Interviewer: The target is a putative peptidase from the Terrabacteria group.

Target sequence: MIIAIGGGELSTGQTLKIDKFIVSAAQKSNPKLLFIPTASLDSLGYIESVKKTYEGLGCRVEALCLVTSEYRKNEIRNLIFDSDIIYVGGGNTLFMMETWKKYQVDRYLTEVYRKGLVLSGFSAGAICWFLSGHSDSEYFTDKGNPEFIFVEGLGLIPYAVCPHYDEADRKSFDHMIQKRKEPGIALENMTALVYEKEEFKIIRCNKNNQAYIFKDGRKEKLPAIEL

Starting minibinder sequence: GERARRALRRLIIEILRPLGAFFDEAYRLLREVLRAASRGEDLSGVDPERVRRLLVRAAASDRSRRQLEEYARRFRETLERVNR

The two are predicted to dock like this:
Amino acid sequence: MIIAIGGGELSTGQTLKIDKFIVSAAQKSNPKLLFIPTASLDSLGYIESVKKTYEGLGCRVEALCLVTSEYRKNEIRNLIFDSDIIYVGGGNTLFMMETWKKYQVDRYLTEVYRKGLVLSGFSAGAICWFLSGHSDSEYFTDKGNPEFIFVEGLGLIPYAVCPHYDEADRKSFDHMIQKRKEPGIALENMTALVYEKEEFKIIRCNKNNQAYIFKDGRKEKLPAIEL
Amino acid sequence: GERARRALRRLIIEILRPLGAFFDEAYRLLREVLRAASRGEDLSGVDPERVRRLLVRAAASDRSRRQLEEYARRFRETLERVNR
């Protein structure tokens, strides 16, 4: 099962209803959650926020710090495979995907998906599960005229995704997706896509949060389950 | 000028690194400013006091508050150079 979150502030509880859904999906009283903060360059404040929220929900939380820590042979794999829940944090999508390839995390995540782990993520950590995602990763470089780009994900969900769709800068997705072969999904803040057995549904924290599908040149609002 | 815009972009990237606790709101605002600065857009509508308030709200200790106030001061000064 994959739960891909469009956005929302974890530390103030904006996504708490979705966070509870993720924990319940593990079907355990004290699930092991592995937080992957690569996109934020292992931000300590972000790690503490995830720990506070998910330990408060009954999880045992560890962080996989690929940027700031050194790991022994097989230790990265063991941390991923021994988890009940994977939660991928937001930030720089392209940097994260490139770093994962160096450490084979892209392969390990694909393997644990096939084993039926609960996979989840927010913003960049939502994109990573899809074919591609609308990303501002170029803005973190010295490129003179950076633009939104599509960053390739793991391809587990056969759509392109746009997180944070209710933010003004994300309107470029509407025309960019028309140039792609795959259909697109847009996720506003405080919405999530739940993907299982090649089907998906939308969940949301409140009635004002929307998701959309882009298919055959059309944009349509997706029905959503209010949690 | 261009040199001031590059300095602002580098400062924003530096600030985004520690913003875990208020990641979505402060992060979103600063990424929007980063994108606007990168596109050469007018930044005179950016409120450095709002940036300061969001950063200070992220503080977990008196030490971290002082560090975030310093980032907010550098942001204001660098933004003023851009808008000159």
């Amino acid at each position: 099962m994959i739960i891909a979150i469009g956005g929302g502030e974890l530390s103030t509880g904006q996504t708490l209803k979705i966070d509870k859904f993720i924990v319940s999906a593990a079907q355990k009283s004290n699930p092991k959650l592995l937080f992957i903060p690569t996109a934020s360059l292992d931000s300590l404040g972000y790690i503490e926020s995830v720990k506070k929220t998910y330990e408060g929900l009954g999880c045992r939380v560890e962080a996989l710090c690929l940027v700031t820590s050194e790991y022994r042979k097989n230790e990265i794999r063991n941390l991923i495979f021994d988890s009940d829940i994977i939660y991928v944090g937001g930030g720089n999508t392209l940097f994260m995907m490139e770093t994962w390839k160096k450490y084979q995390v892209d392969r390990y995540l694909t393997e644990v998906y096939r084993k039926g782990l609960v996979l989840s993520g927010f913003s960049a950590g939502a994109i990573c599960w899809f074919l591609s995602g609308h990303s501002d990763s170029e803005y973190f470089t010295d490129k003179g005229n950076p633009e939104f780009i599509f960053v390739e994900g793991l391809g587990l969900i056969p759509y392109a995704v746009c997180p944070h769709y209710d933010e003004a800068d994300r309107k470029s997705f509407d025309h960019m997706i028309q140039k792609r072969k795959e259909p697109g999904i847009a996720l506003e803040n405080m919405t999530a896509l739940v993907y299982e057995k090649e089907e998906f549904k939308i969940i949301r924290c409140n009635k004002n949060n929307q998701a959309y599908i882009f298919k055959d040149g059309r944009k349509e609002k997706l029905p959503a389950i209010e949690l | 000028g261009e040199r001031a815009r590059r300095a602002l972009r580098r400062l924003i990237i530096e600030i985004l690194r520690p913003l875990g606790a208020f990641f979505d709101e402060a992060y979103r605002l600063l990424r929007e400013v980063l994108r606007a600065a990168s596109r050469g857009e007018d930044l005179s509508g950016v409120d450095p006091e709002r940036v300061r308030r969001l950063l200070v709200r992220a503080a977990a200790s008196d030490r971290s508050r002082r560090q975030l106030e310093e980032y907010a001061r550098r942001f204001r000064e660098t933004l003023e150079r851009v808008n000159r």

All structures and binding effects here are computed estimates, untested by experiment.

Does Arg17Tyr, in the binder's first helix, raise, lower or preserve binding?

Designer: It raises predicted binding greatly. The arginine only grazes target Ser40 and Ser43. Tyrosine nestles against target Ala39, Ser40, Leu41, Asn92 and Phe140 and hydrogen-bonds to Asn92, so a ring seems to suit this partly hydrophobic patch better than a flexible, charged chain. The pose also shifts, and binder Tyr27 gains a hydrogen bond to target Asp136. This mutant becomes the running best.

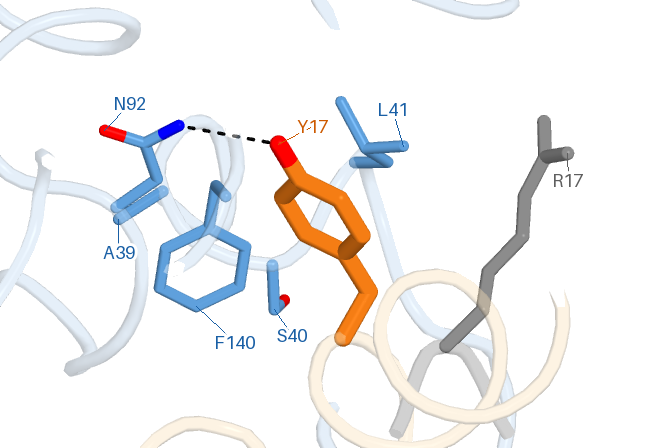
Arg17Tyr, with the old side chain in gray, the new one in orange, and target Ala39, Ser40, Leu41, Asn92 and Phe140 in blue. These views use one predicted model apiece and draw its polar contacts as dashes; only those that persist from model to model count as bonds in the text.

Interviewer: What is the verdict on Arg10Gln in the first helix with Tyr27Ala in the second?

Designer: Highly detrimental, by prediction. Glutamine gives up a salt bridge to target Asp142, and alanine loses the tyrosine's hydrogen bond to target Asp136. Either loss could matter, and this mutant cannot separate them. Neither replacement is kept.

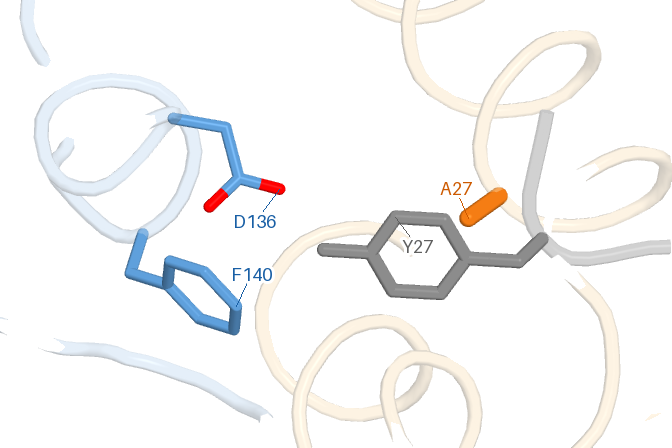
Tyr27Ala, with target Asp136 and Phe140.

Interviewer: Briefly, how do Pro18Tyr in the first helix and Phe23Gly in the following loop change binding?

Designer: They boost modelled binding substantially. Tyr18 keeps the backbone hydrogen bond to target Ser43 and adds contact with target Gly45. Phe23 makes only glancing contacts in the running best, so glycine sacrifices little, and neighboring binder Phe22 gains a backbone hydrogen bond to target Ser11. Removing a rigid proline and a bulky ring may let the loop settle, though neither replacement can be credited alone. Both carry forward.

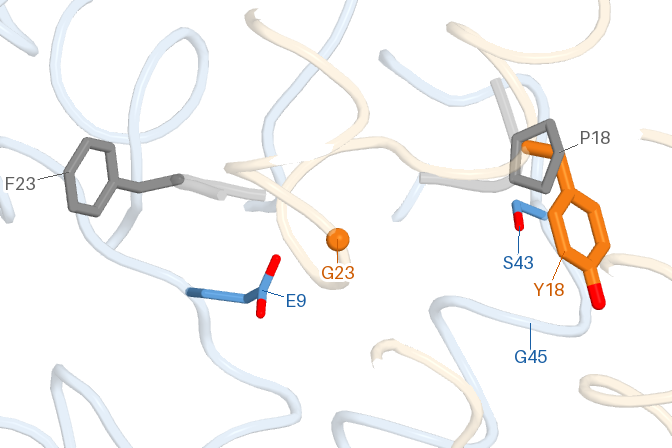
Pro18Tyr and Phe23Gly, with the old binder laid onto the new pose beside target Glu9, Ser43 and Gly45.

Interviewer: Is Ala60Met, in the loop after the third helix, worth synthesizing for tighter binding?

Designer: Probably not; predicted binding looks unchanged. Alanine rests against target Ser49, while methionine also reaches target Leu10, Ser11 and Lys52. However, binder Phe22 and Ala58 lose backbone hydrogen bonds to target Ser11, which may cancel the extra packing. Ala60 stays.

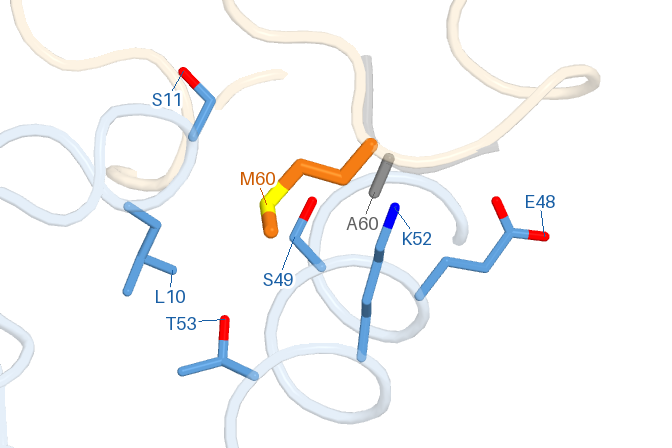
Ala60Met, with target Leu10, Ser11, Ser49 and Lys52.

Interviewer: Which way does binding move with Arg39Asn, in the second helix?

Designer: No real movement is predicted. Asparagine still touches target Asn145 but lacks the arginine's hydrogen bond to it, suggesting that this bond contributes little. The running best stands.

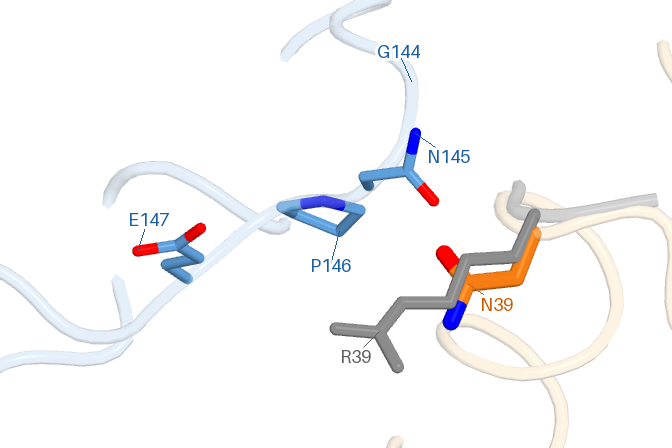
Arg39Asn, with target Gly144, Asn145, Pro146 and Glu147.

Interviewer: Do Ala21Gly and Phe22Met, in the loop after the first helix, raise, lower or preserve binding?

Designer: They raise it in the predictions. Gly21 trades alanine's packing against target Tyr46 and Phe122 for backbone hydrogen bonds to Tyr46 and to the main chain of target Leu10. Met22 keeps the backbone bonds to target Ser11 and still lies against target Gly45 and Tyr46. A slimmer, more flexible loop may pair better with the target's backbone. Both replacements join the running best.

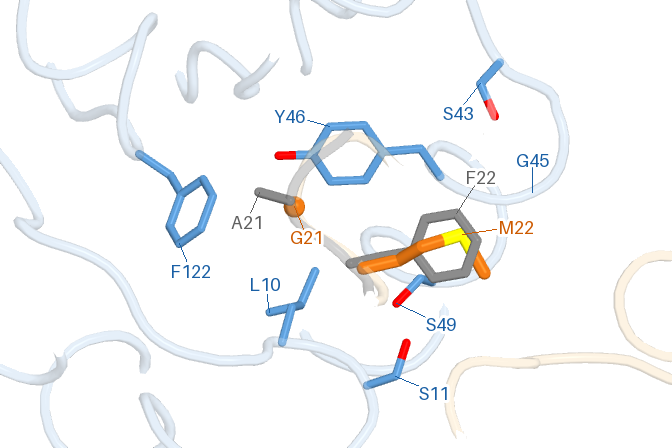
Ala21Gly and Phe22Met, with target Leu10, Ser11, Gly45, Tyr46 and Phe122.

Interviewer: Your verdict on Ala26Glu in the second helix with Arg63Ile in the fourth?

Designer: Detrimental to predicted binding. Glu26 puts a negative charge near target Glu9, and Ile63 loses the salt bridge to target Glu48. Binder Gly21 also loses its backbone bond with target Leu10. Repulsion, the missing ion pair or the disturbed loop could each contribute, and the pair is dropped.

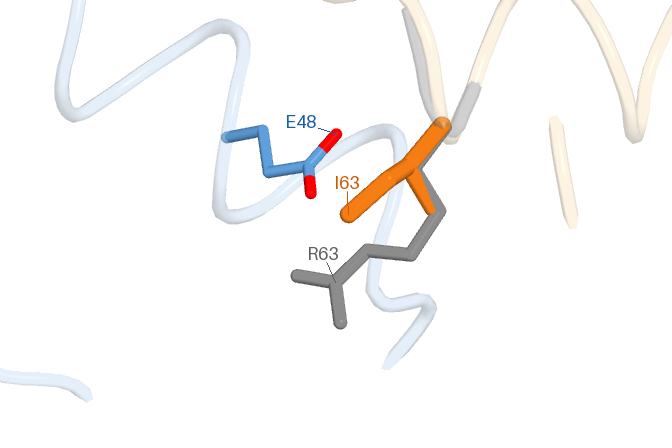
Arg63Ile, with target Glu48.

Interviewer: What do Asp24His and Leu34Arg, both in the second helix, do to binding?

Designer: They leave computed binding about as it is. His24 swaps a like-charge encounter with target Glu167 for hydrogen bonds to it and to target His164, but loses the aspartate's bond to the backbone of target Gly8. Arg34 keeps leucine's contact with target Tyr139 and bonds to the target backbone at Tyr139, Thr141 and Lys143. Meanwhile, binder Arg9 exchanges its bonds to that loop's backbone for a salt bridge with target Asp142. The trades may balance, and neither replacement is kept.

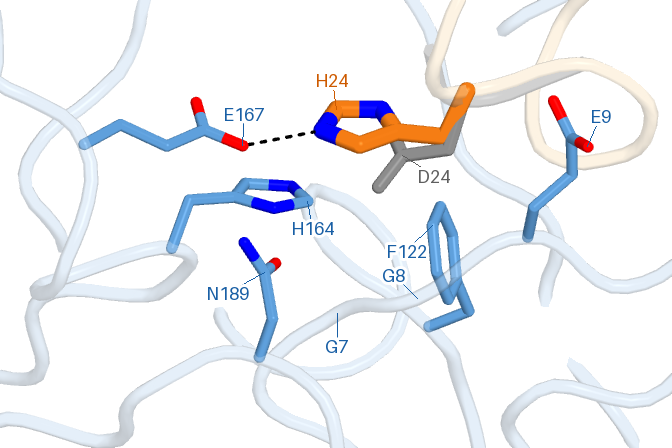
Asp24His, with target Gly8, Glu9, Phe122, His164 and Glu167.

Interviewer: Would Ser64Asn, in the fourth helix, be worth making for tighter binding?

Designer: Probably not, as binding is expected to stay about level. Both small polar side chains only skim target Gly45 and Glu48. Ser64 remains.

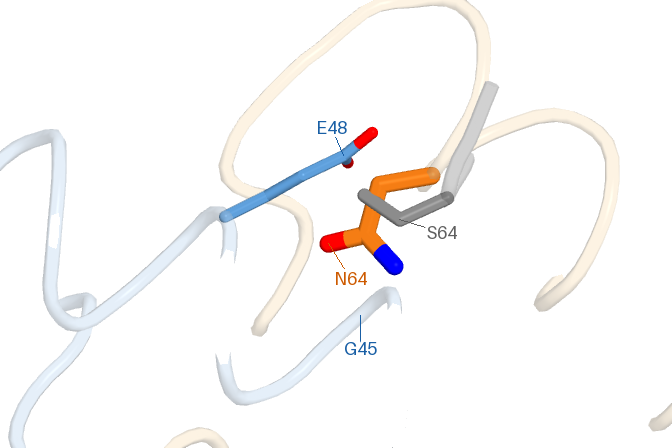
Ser64Asn, with target Gly45 and Glu48.

Interviewer: In which direction does binding go with Met22Arg in the loop and Tyr27Ala in the second helix?

Designer: Sharply downward, by prediction. Arg22 still touches target Gly45 and Tyr46, but the backbone bonds to target Ser11 disappear, as does the one between binder Gly21 and target Leu10. Ala27 again cannot reach target Asp136. Tyr27Ala now features in two large drops, which casts suspicion on it, although it has a partner each time. The running best is unchanged.

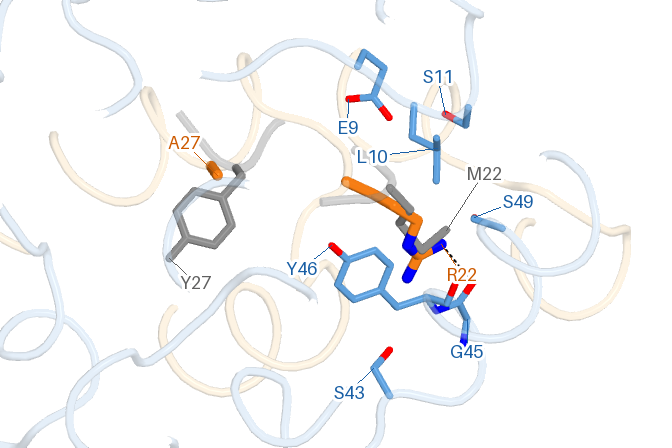
Met22Arg and Tyr27Ala, with target Leu10, Ser11, Gly45, Tyr46 and Ser49.

Interviewer: Do Glu25Lys in the second helix and Arg57Asn in the third raise, lower or preserve binding?

Designer: They are predicted to preserve it. Lys25 removes a like charge beside target Glu9 but loses a hydrogen bond to target Gln14, while Asn57 gives up a salt bridge to that same Glu9. The relief may offset the losses. Neither carries forward.

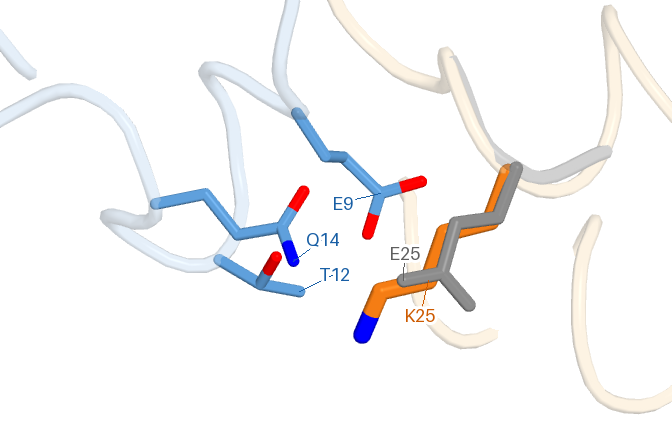
Glu25Lys, with target Glu9, Thr12 and Gln14.

Interviewer: And the verdict on Leu19Met in the first helix with Tyr27Leu in the second?

Designer: Detrimental in the model, so both are left behind. Residue 19 hardly meets target Tyr46 in either form. Leucine at 27 has no hydroxyl to offer target Asp136 and finds no stable contact, making it the likelier cause. Hydrophobic bulk alone does not seem to stand in for this tyrosine.

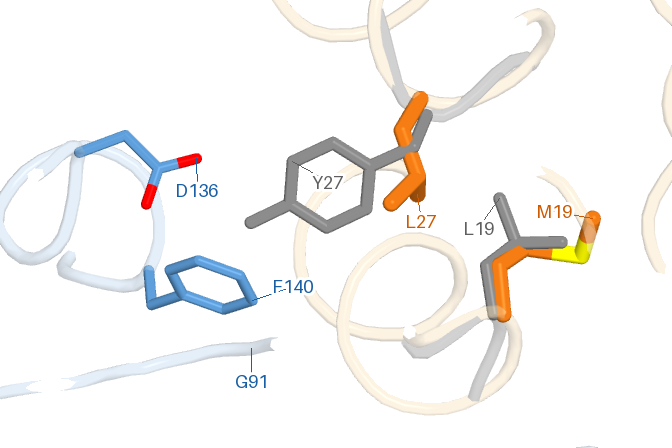
Leu19Met and Tyr27Leu, with target Gly91, Asp136 and Phe140.

Interviewer: How, in short, does Arg35His in the second helix change binding?

Designer: It leaves predicted binding essentially as is. Both side chains lean against target Tyr139, a contact that apparently does not need arginine's length or charge. The running best keeps Arg35.

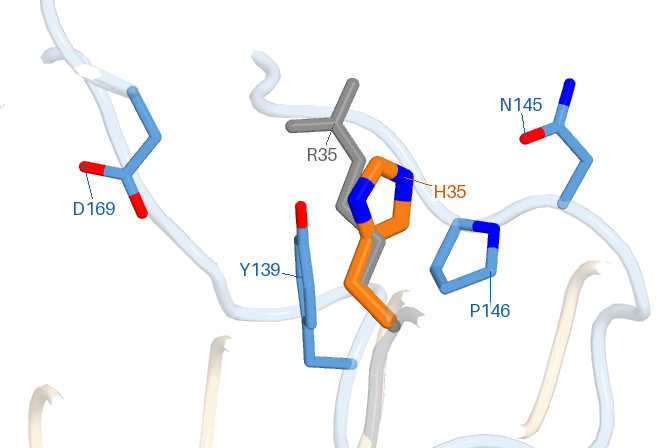
Arg35His, with target Tyr139, Asn145, Pro146 and Asp169.

Interviewer: If I want tighter binding, should I synthesize Arg31Phe with Arg35Val, both in the second helix?

Designer: Probably not; modelled binding looks much the same. Phe31 loses salt bridges to target Asp136, Glu167 and Asp169, yet retains packing against target Asp136, Tyr139 and Phe148 and removes a positive charge near target Arg170. Val35 still touches target Tyr139. Retained packing and reduced repulsion may make up for the lost bridges. Neither is adopted.

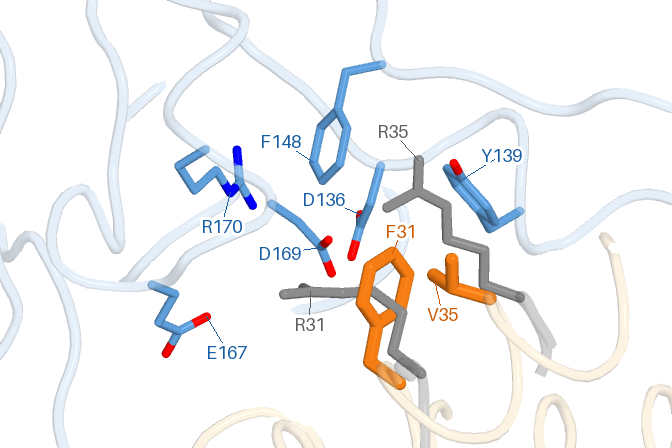
Arg31Phe and Arg35Val, with target Asp136, Tyr139, Phe148, Asp169 and Arg170.

Interviewer: Which way does binding shift when Arg31Phe comes with Leu19Val in the first helix?

Designer: Neither way, according to the prediction. Valine, like leucine, only brushes target Tyr46, and Phe31 again covers target Asp136, Tyr139 and Phe148. This supports the idea that position 31 can manage without a charge if it fills the space. The running best holds.

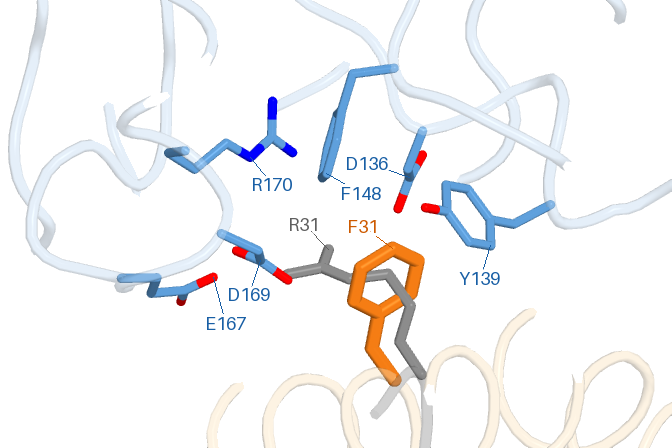
Arg31Phe, with target Asp136, Tyr139, Phe148 and Glu167.

Interviewer: Do Leu16Arg in the first helix and Tyr27Ser in the second raise, lower or preserve binding?

Designer: They preserve expected binding. Ser27 loses the hydrogen bond to target Asp136, but Arg16 forms a salt bridge to that aspartate while keeping leucine's contact with target Phe140. A plausible reading is that Asp136 benefits from a partner here, which either position can supply. The pair is not carried forward.

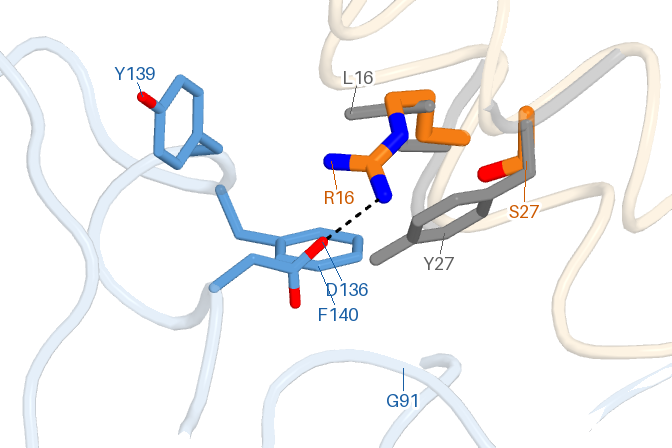
Leu16Arg and Tyr27Ser, with target Gly91, Asp136, Tyr139 and Phe140.

Interviewer: What is the verdict on Tyr17Phe, in the first helix?

Designer: Neutral for predicted binding. Phenylalanine loses the hydrogen bond to target Asn92 but keeps the packing against target Ser40, Leu41, Asn92 and Phe140. The ring therefore seems to matter more than the hydroxyl. Tyr17 stays.

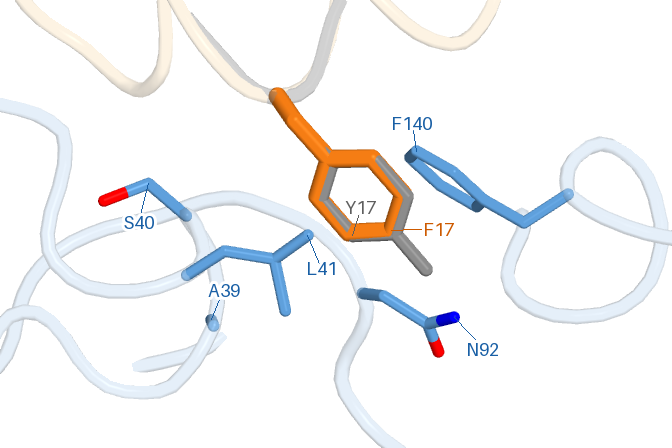
Tyr17Phe, with target Ala39, Ser40, Leu41, Asn92 and Phe140.

Interviewer: Which design is best overall?

Designer: The one carrying Arg17Tyr, Pro18Tyr, Ala21Gly, Phe22Met and Phe23Gly, which is predicted to bind far better than the start.

Its sequence: GERARRALRRLIIEILYYLGGMGDEAYRLLREVLRAASRGEDLSGVDPERVRRLLVRAAASDRSRRQLEEYARRFRETLERVNR

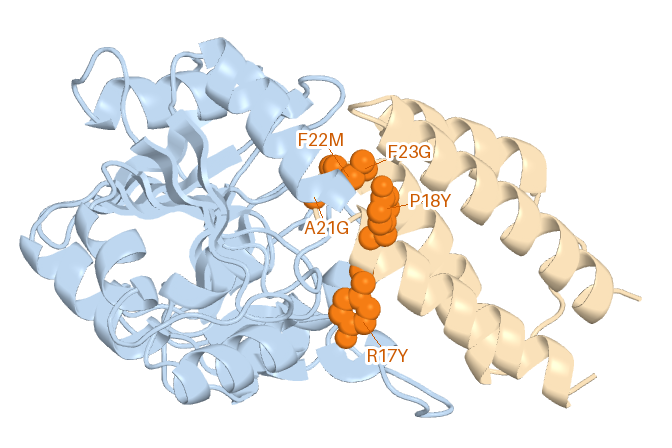
The final complex, with the target in pale blue, the binder in pale orange and the side chains that differ from the start as orange spheres.

Interviewer: So what does this target want from a binder?

Designer: The predictions favor an aromatic ring, tyrosine or phenylalanine, at binder position 17, against target Leu41, Asn92 and Phe140. Binder Ile13 and Leu16 add hydrophobic contact with that same Phe140. They also favor a loop whose backbone can pair with target Leu10 and Ser11, here Gly21, Met22 and Gly23 following Tyr18, although those replacements come in pairs and their separate contributions are unknown.

Target Asp136 appears to want a polar partner with enough reach, either binder Tyr27 or perhaps an arginine at 16. Binder position 31 accepts arginine or phenylalanine against target Tyr139 and Phe148, while positions 35, 39, 60 and 64 tolerate the replacements tried, with no predicted gain even where contacts are added.

The predictions argue against removing binder Tyr27 without compensation. More tentatively, since the evidence comes from paired replacements, they discourage arginine at binder position 22, an added acid at 26 beside target Glu9, and giving up the salt bridge from binder Arg63 to target Glu48.